The starting design is a nanobody, a single antibody domain with binding loops CDR1, CDR2 and CDR3. Modelling finds no reliable way to seat it on its target, a tellurite resistance TerB family protein from Chitinilyticum.

Target sequence: MGLLDKAFGLVTKTNDESVQGAFVNLCIAAAGADGCVSNQEGRSIMTYIARLKMFDEINDGKLEKLFDKAFATLESKGALELVKLGAGGIPKELRPTAFACVADIVLADGELEDDEKEVLERIVTALELDQATAVSIIEVMLIKNKM

Starting nanobody: DVQLVESGGGLVQAGGSLRVSCAASGRTSDLFSMGWFRQAPGKEREFVAAIRTWSGSTYYADSVKGRFTISRDSAKNTVYLQMNSLKPEDTAVYYCAASEKWHYGGVYNPEYRDYWGQGTQVTVSS

This is the structural model for those sequences.
């Protein structure tokens, strides 16, 4: 089975709101781990997510509601609990993909800050990812984001 | 910077209605939320209502739910607070507030508002 067959299988499930919401939860938990998220940062994350095939049939208003819900959950339960809720909603075969997307967002400036490292480590743990896989993903994102 | 200017305050009889407005100018595209706080004499400033600039999600203090409605116009530079079934205990200076970012503690916390208006007096007579 080729790599693209899994990706096309993922695309055929793009109307699964629970998986979409879980992924948004992971992204917002990562962005909000230090206690604040600027409007510019939130808009950049939304733009990134809107390009993913899993979200290609979601309308802008619905995506914005998923973000608002994630912020409300972060407010009431904190970043660690939001990571757990997000990771728990991601099917096991999609977990490396979800981590790659979150890492791409967090490492967009091509640097790994201490608070970003901590939140990525918490996400790896919550997704139960193999450590070597997570390291490889981070290395690729650092290479890619040098430009 | 963002400037907030309230208008529409005044004197109204108990049971009546009043609409206050808050016009935002400047870098308004950076705003994440806008809303209203109020302060009665000798009391702490308290949350009334807020609206998120993204989806338009609204939030209300328990004391005003069902009576007050916050809205934002199509230009998204002005928010309104429609106050119905007013009570003497609604008497306060009403402050518009806005934030450029989400903070832990959310829209309810006055310490995380980046901008404040000067306030408009609402007086509800019995």
């Amino acid at each position: 089975m080729g790599l693209l067959d899994k990706a096309f299988g993922l695309v055929t499930k793009t109307n699964d709101e629970s998986v979409q919401g879980a992924f948004v939860n992971l992204c917002i938990a990562a962005a909000g781990a230090d206690g604040c998220v600027s409007n510019q940062e939130g808009r950049s994350i939304m733009t990134y997510i809107a390009r993913l095939k899993m979200f290609d049939e979601i309308n802008d208003g619905k995506l914005e509601k998923l973000f608002d819900k994630a912020f409300a959950t972060l407010e009431s339960k904190g970043a660690l609990e939001l990571v757990k809720l997000g990771a728990g909603g991601i099917p096991k075969e999609l977990r490396p993909t979800a981590f790659a997307c979150v890492a791409d967002i967090v490492l967009a400036d091509g640097e790994l800050e201490d608070d970003e490292k901590e939140v990525l480590e918490r996400i790896v743990t919550a997704l139960e990812l193999d450590q070597a896989t997570a390291v490889s993903i981070i290395e690729v994102m650092l290479i890619k984001n040098k430009m | 910077d963002v400037q907030l200017v309230e208008s529409g305050g005044g004197l109204v009889q108990a049971g009546g209605s009043l609409r206050v407005s808050c016009a935002a100018s400047g870098r308004t595209s950076d705003l994440f939320s806008m809303g209203w706080f109020r302060q009665a004499p000798g009391k702490e400033r308290e949350f009334v209502a807020a609206i998120r600039t993204w989806s338009g999600s609204t939030y209300y203090a328990d004391s005003v739910k069902g009576r007050f409605t916050i809205s934002r116009d199509s230009a998204k530079n002005t928010v309104y607070l429609q106050m119905n079934s007013l009570k003497p205990e609604d008497t306060a200076v009403y402050y518009c507030a806005a934030s450029e970012k989400w903070h832990y503690g959310g829209v309810y916390n006055p310490e995380y508002r980046d901008y404040w208006g000067q306030g408009t007096q609402v007086t509800v007579s019995s």

All structures and binding effects here are computed, not measured. Residues are numbered sequentially along each chain, without an antibody numbering scheme. Every edit is to the nanobody, and each mutant is compared with the baseline, the best design up to that point.

## Mutant 1: positions 54 and 104

W54->R in CDR2 and Y104->V in CDR3 are together predicted to bind worse, so the start remains the baseline. Both remove aromatic rings, but neither design has a dependable placement from which to read a cause.

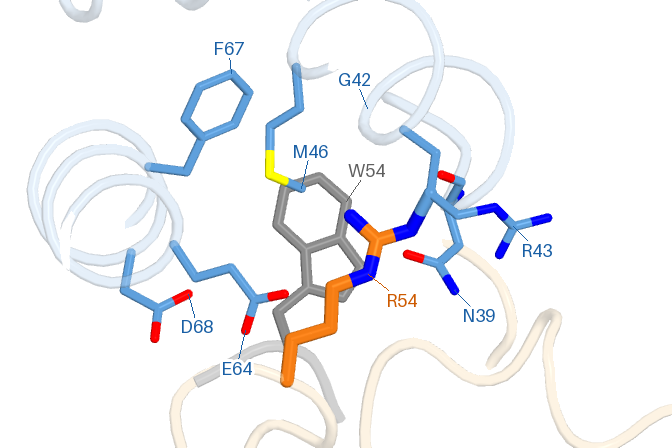
W54->R beside target residues including N39, M46 and F67, with the old side chain gray, the new one orange and the target blue. In every panel, a dashed line is a polar contact in that particular model; a bond that most other predictions lack is treated as absent in the text.

## Mutant 2: position 55

S55->G in CDR2 is predicted to bind far better and becomes the baseline. The nanobody now settles into a defined position, with G55 only grazing target E64, K65 and D68. Glycine lacks a side chain and allows unusual backbone angles, so it may let the loop fit closely against this helix.

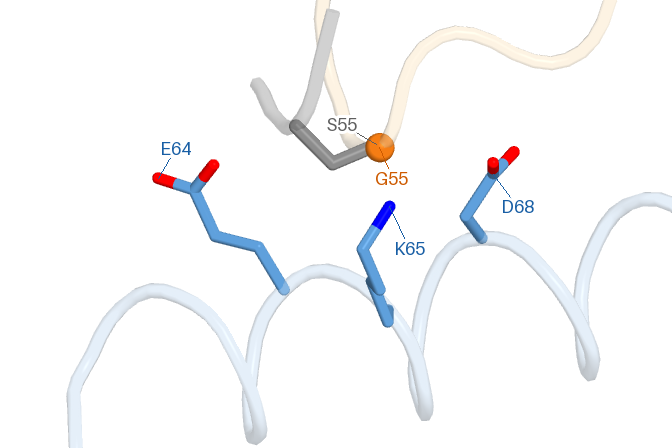
S55->G with target E64, K65 and D68.

## Mutant 3: positions 59 and 105

Combining Y59->F in CDR2 with G105->R in CDR3 gives worse predicted binding, and both are dropped. Position 59 loses its faint contact with target A72, while position 105 keeps its backbone hydrogen bond to target E75. Nanobody W102 exchanges its hydrogen bond to that glutamate for packing. Neither edit can be singled out.

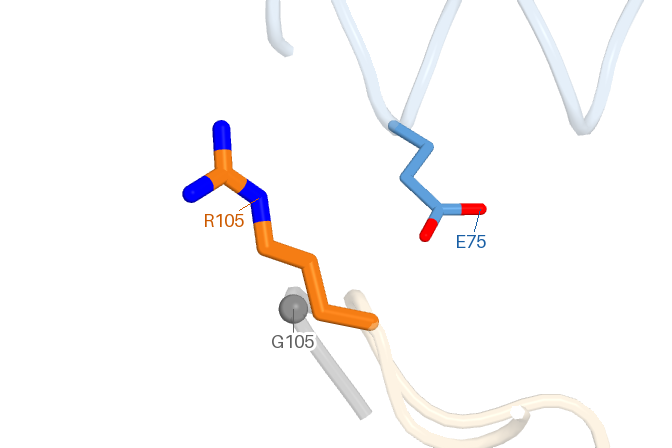
G105->R with target E75.

## Mutant 4: position 102

W102->F in CDR3 is predicted to bind better and joins the baseline. Tryptophan lies against target G35, C36, V37, F71 and L74 and hydrogen-bonds to E75. Phenylalanine gives up G35, C36 and that bond, but nestles against V37, F71, L74 and E75 and keeps the backbone pairing with V37.

Elsewhere, the backbone of nanobody L31 bonds to target N39, R52 reaches target F71, and W54 meets target D68. The smaller ring may fit this largely hydrophobic patch in a way that lets the other loops close in.

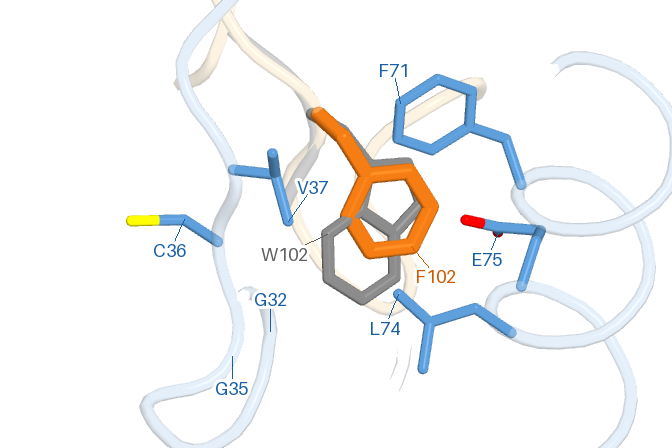
W102->F with target residues including V37, F71, L74 and E75.

## Mutant 5: position 30

With D30->S in CDR1, predicted binding is about the same, and D30 stays. Aspartate touches and hydrogen-bonds to target Q40, whereas serine merely brushes target N39. The backbone bond from nanobody L31 to N39 also goes, suggesting that these polar contacts are dispensable here.

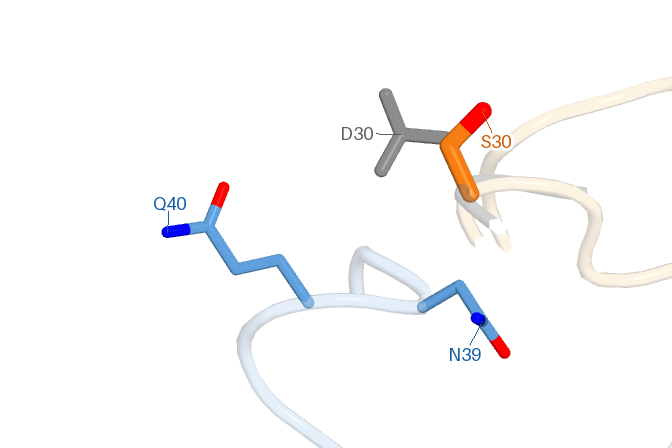
D30->S with target N39 and Q40.

## Mutant 6: position 32

F32->R in CDR1 is predicted to bind far worse and is discarded. Phenylalanine rests against target N39 and F71, but with arginine the complex has no trustworthy arrangement. A flexible, charged chain is probably a poor substitute for a ring beside the target's own aromatic ring.

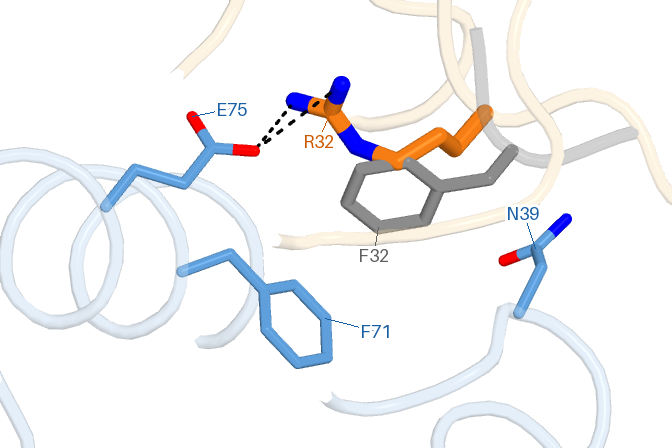
F32->R with target N39, F71 and E75.

## Mutant 7: position 56

G56->D in CDR2 leaves predicted binding essentially unchanged and is not kept. The glycine's backbone hydrogen bond to target D68 dwindles to a light touch, and nanobody R52 shifts its packing from D68 to target A72. The loop appears able to accommodate an acid here.

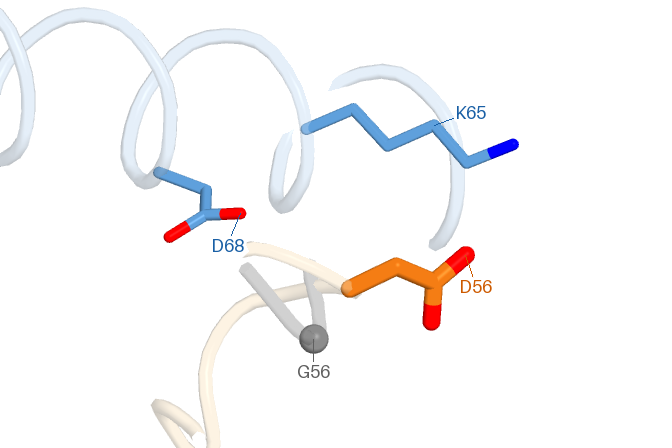
G56->D with target K65 and D68.

## Mutant 8: position 107

V107->K in CDR3 is predicted to bind about as well as the baseline, which stands. Both side chains lean on target E75, but lysine forms no salt bridge despite its opposite charge. Packing between nanobody R52 and target D68, and between nanobody H103 and target C36, is lost at no evident cost.

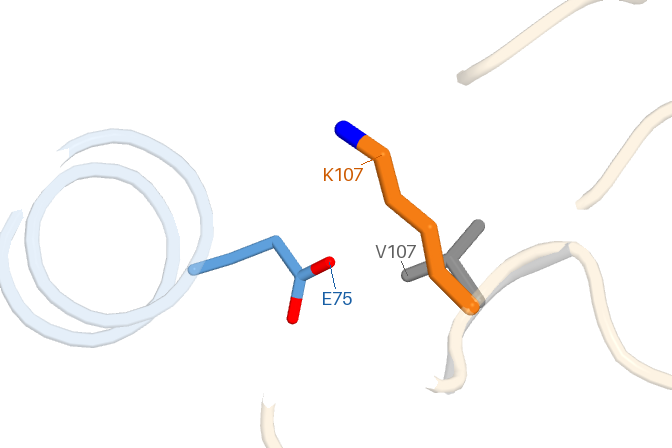
V107->K with target E75.

## Mutant 9: positions 104 and 106

The CDR3 pair Y104->R and G106->F is predicted to bind worse and is set aside. Tyrosine covers target G35, L74 and E75. Arginine retains the backbone pairing with G35, but lies along E75 and G78 and hydrogen-bonds to the backbone of L74 and E75. Position 106 only skims target E75 either way. Lost aromatic packing or lost glycine flexibility could explain the decline.

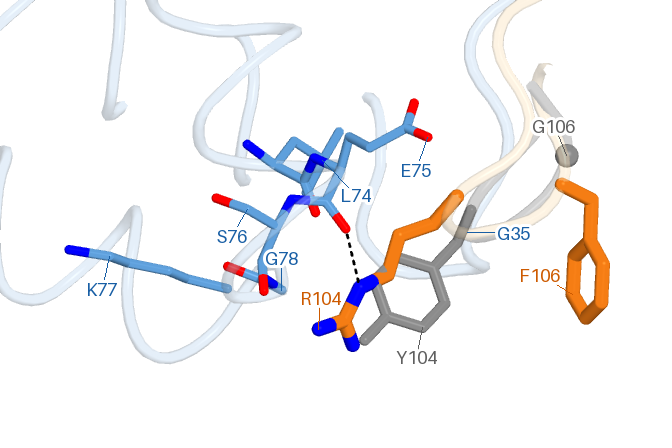
Y104->R and G106->F with target residues including G35, L74, E75 and G78.

## Mutant 10: position 54

Predicted binding is far worse with W54->F in CDR2, so tryptophan stays. It hydrogen-bonds to target N39 and spans two helices, touching G42, R43 and M46 on one and E64, F67, D68 and F71 on the other. Phenylalanine keeps only the latter group. Nanobody L31 also loses target N39, and R52 loses target F71. The site seems to need both the reach of the indole ring and its NH donor.

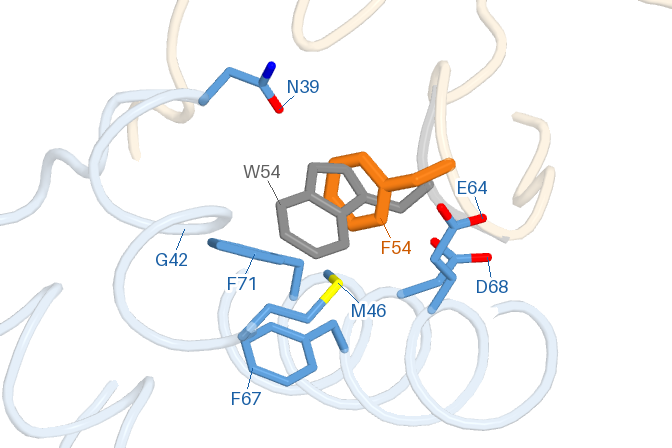
W54->F with target residues including N39, M46, F67 and F71.

## Mutant 11: positions 102 and 103

Together, F102->Y and H103->Y in CDR3 are predicted to bind far worse, and neither is retained. Y102 gains a hydrogen bond to target E75 and keeps its backbone pairing with V37, but no longer packs against that valine. Position 103 still meets target C36. Nanobody D30, L31 and W54 lose contacts with target Q40, N39 and D68, respectively, suggesting a wider shift that cannot be assigned to one edit.

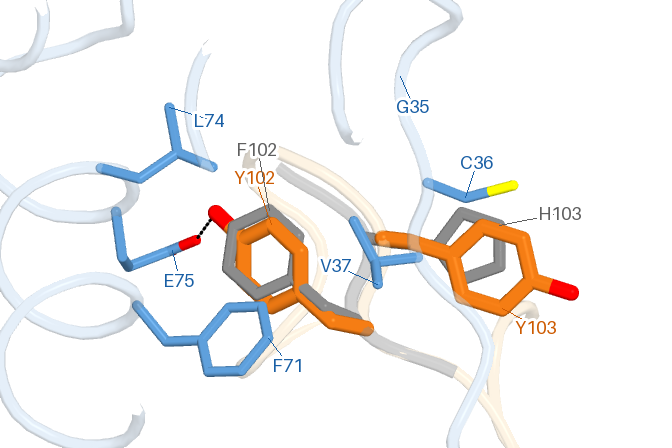
F102->Y and H103->Y with target residues including C36, V37 and E75.

## Mutant 12: positions 31 and 101

L31->I in CDR1 with K101->S in CDR3 is predicted to bind better, and both enter the baseline. Position 31 keeps its backbone bond to target N39. Lysine presses against target C36 and S38, whereas serine sits lightly along C36 through N39. Nanobody Y104 trades its backbone pairing with target G35 for a hydrogen bond to the backbone of A79. Less bulk beside the target strand may help, but the edits' contributions cannot be separated.

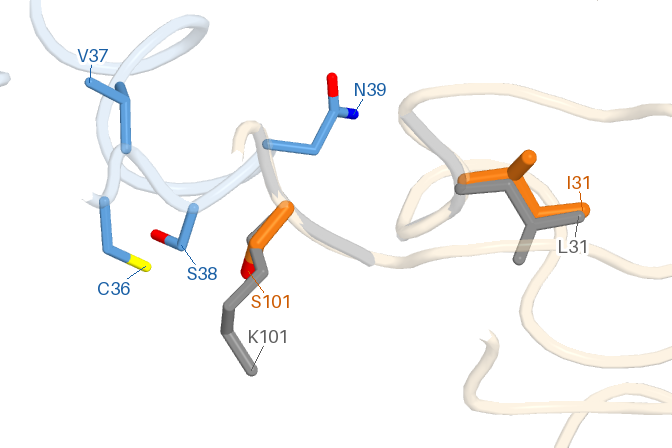
K101->S and L31->I with target C36, V37, S38 and N39.

## Mutant 13: positions 52 and 102

R52->T in CDR2 plus F102->Y in CDR3 makes little predicted difference, and the baseline holds. Arginine's salt bridge to target D68 and packing against D68 and F71 give way to a threonine hydrogen bond with D68, which nanobody G55 now also bonds. Y102 again loses packing with target V37 while bonding to E75, and nanobody Y104 switches from target A79 back to G35. Gains may offset losses, but tyrosine at 102 is evidently tolerable in this setting.

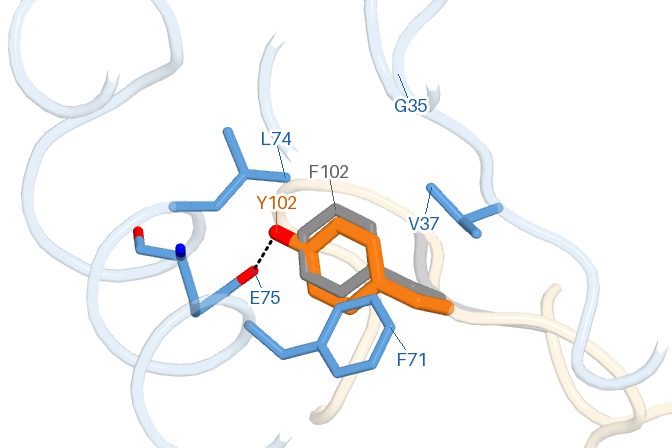
F102->Y with target residues including V37, F71 and E75.

## Mutant 14: position 102

F102->D in CDR3 is predicted to bind far worse and is rejected. The backbone pairing with target V37 survives, but the ring's packing vanishes and a negative charge sits near target E75. Nanobody Y104 moves from target G35 and L74 to K77, and I31 loses target N39. Charge repulsion and an uncovered hydrophobic patch are the likely causes.

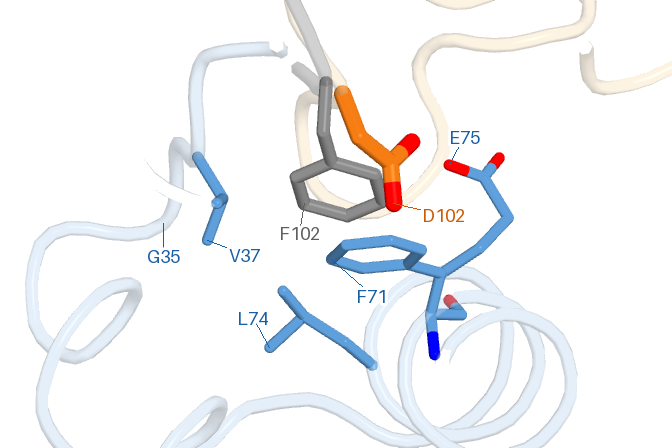
F102->D with target residues including V37, F71, L74 and E75.

## Mutant 15: positions 55 and 102

Pairing G55->S in CDR2 with F102->Y in CDR3 yields far worse predicted binding, and neither is adopted. G55's light contact with the target helix and F102's hold around target V37 give way to an uncertain placement. Serine is the stronger suspect, given mutants 2 and 13, though tyrosine may contribute.

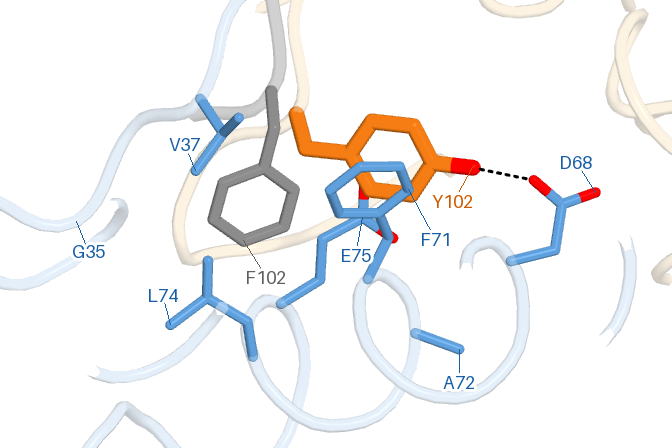
F102->Y with target residues including V37, D68, F71 and E75.

## Mutant 16: position 107

V107->F in CDR3 is predicted to bind much as before and is not carried forward. In this baseline valine has no lasting contact with the target, and the larger ring finds none either.

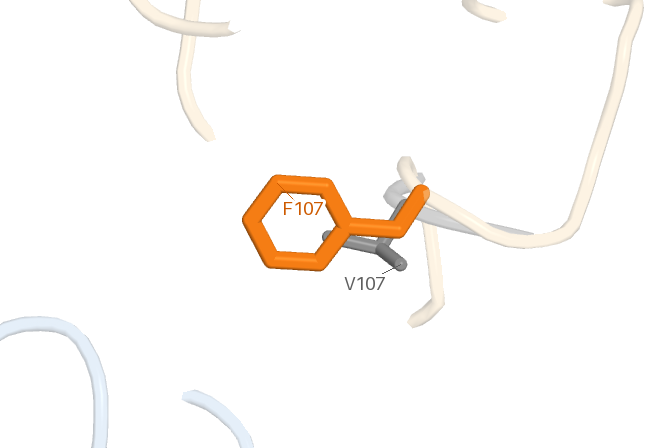
V107->F, with no target residue near enough to draw.

## Mutant 17: position 113

Predicted binding hardly changes with R113->Y in CDR3, so arginine remains. Neither residue engages the target consistently, which probably explains why the charge makes so little difference.

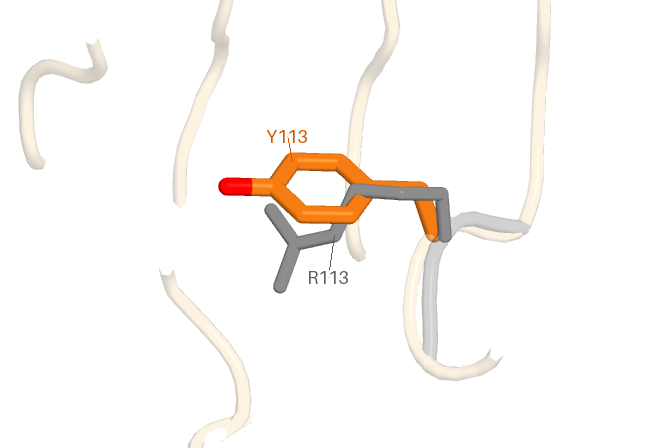
R113->Y, with no target residue within drawing range.

## Mutant 18: position 32

F32->L in CDR1 is predicted to bind far worse, and phenylalanine is kept. Leucine touches target N39 but misses F71. Nanobody R52 also loses F71, and the backbones of I31 and S57 lose their bonds to target N39 and D68, although CDR3 gains contacts with target E75 and K77. Taken with the arginine result, this suggests that the position needs a ring and that hydrophobicity alone is insufficient.

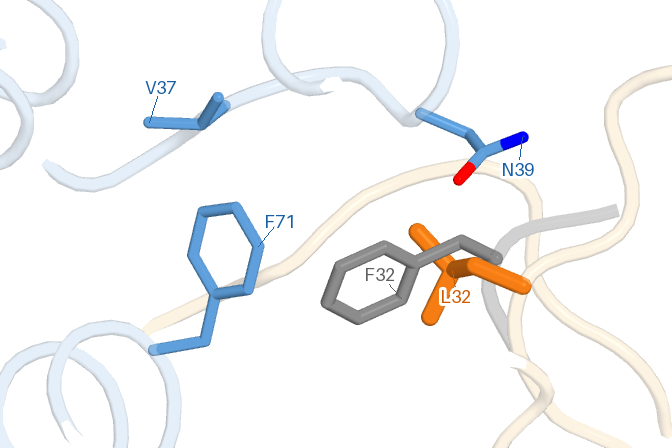
F32->L with target V37, N39 and F71.

## What this target favors

The best design is mutant 12, carrying L31->I, S55->G, K101->S and W102->F. It is predicted to bind far better than the start, with a confidently modelled interface.

Final nanobody: DVQLVESGGGLVQAGGSLRVSCAASGRTSDIFSMGWFRQAPGKEREFVAAIRTWGGSTYYADSVKGRFTISRDSAKNTVYLQMNSLKPEDTAVYYCAASESFHYGGVYNPEYRDYWGQGTQVTVSS

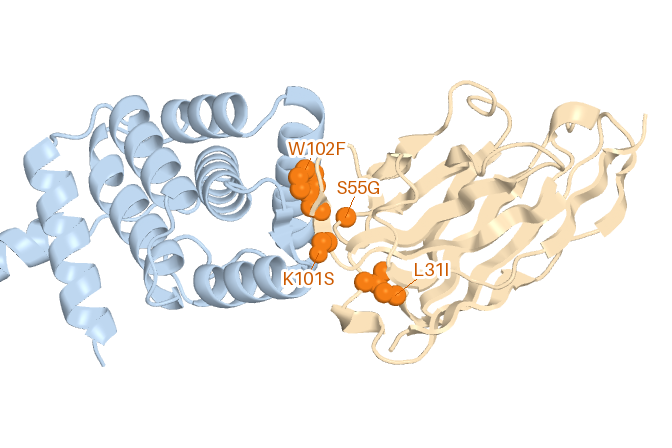
The final complex, with the target pale blue, the nanobody pale orange and side chains that differ from the start as orange spheres.

The predictions favor aromatic nanobody side chains gathered around target F71: phenylalanine at 32 against N39 and F71, tryptophan at 54 bridging the helices and bonding to N39, and phenylalanine at 102 against V37, F71 and L74. They also favor glycine at 55 and the pairing of I31 with S101.

Polar contacts surround this core. The backbones of nanobody S29, I31 and E100 bond to target N39, and that of F102 pairs with target V37. Nanobody R52, G56 and S57 engage target D68, while Y104 and G105 bond to target A79 and E75, respectively. Positions 30, 56, 107 and 113 tolerate the substitutions tried without predicted gain.

The predictions argue against replacing the ring at 32, shrinking W54, restoring serine at 55 or placing an acid at 102 beside target E75. Extra hydrogen bonds at the rim are not by themselves expected to improve binding.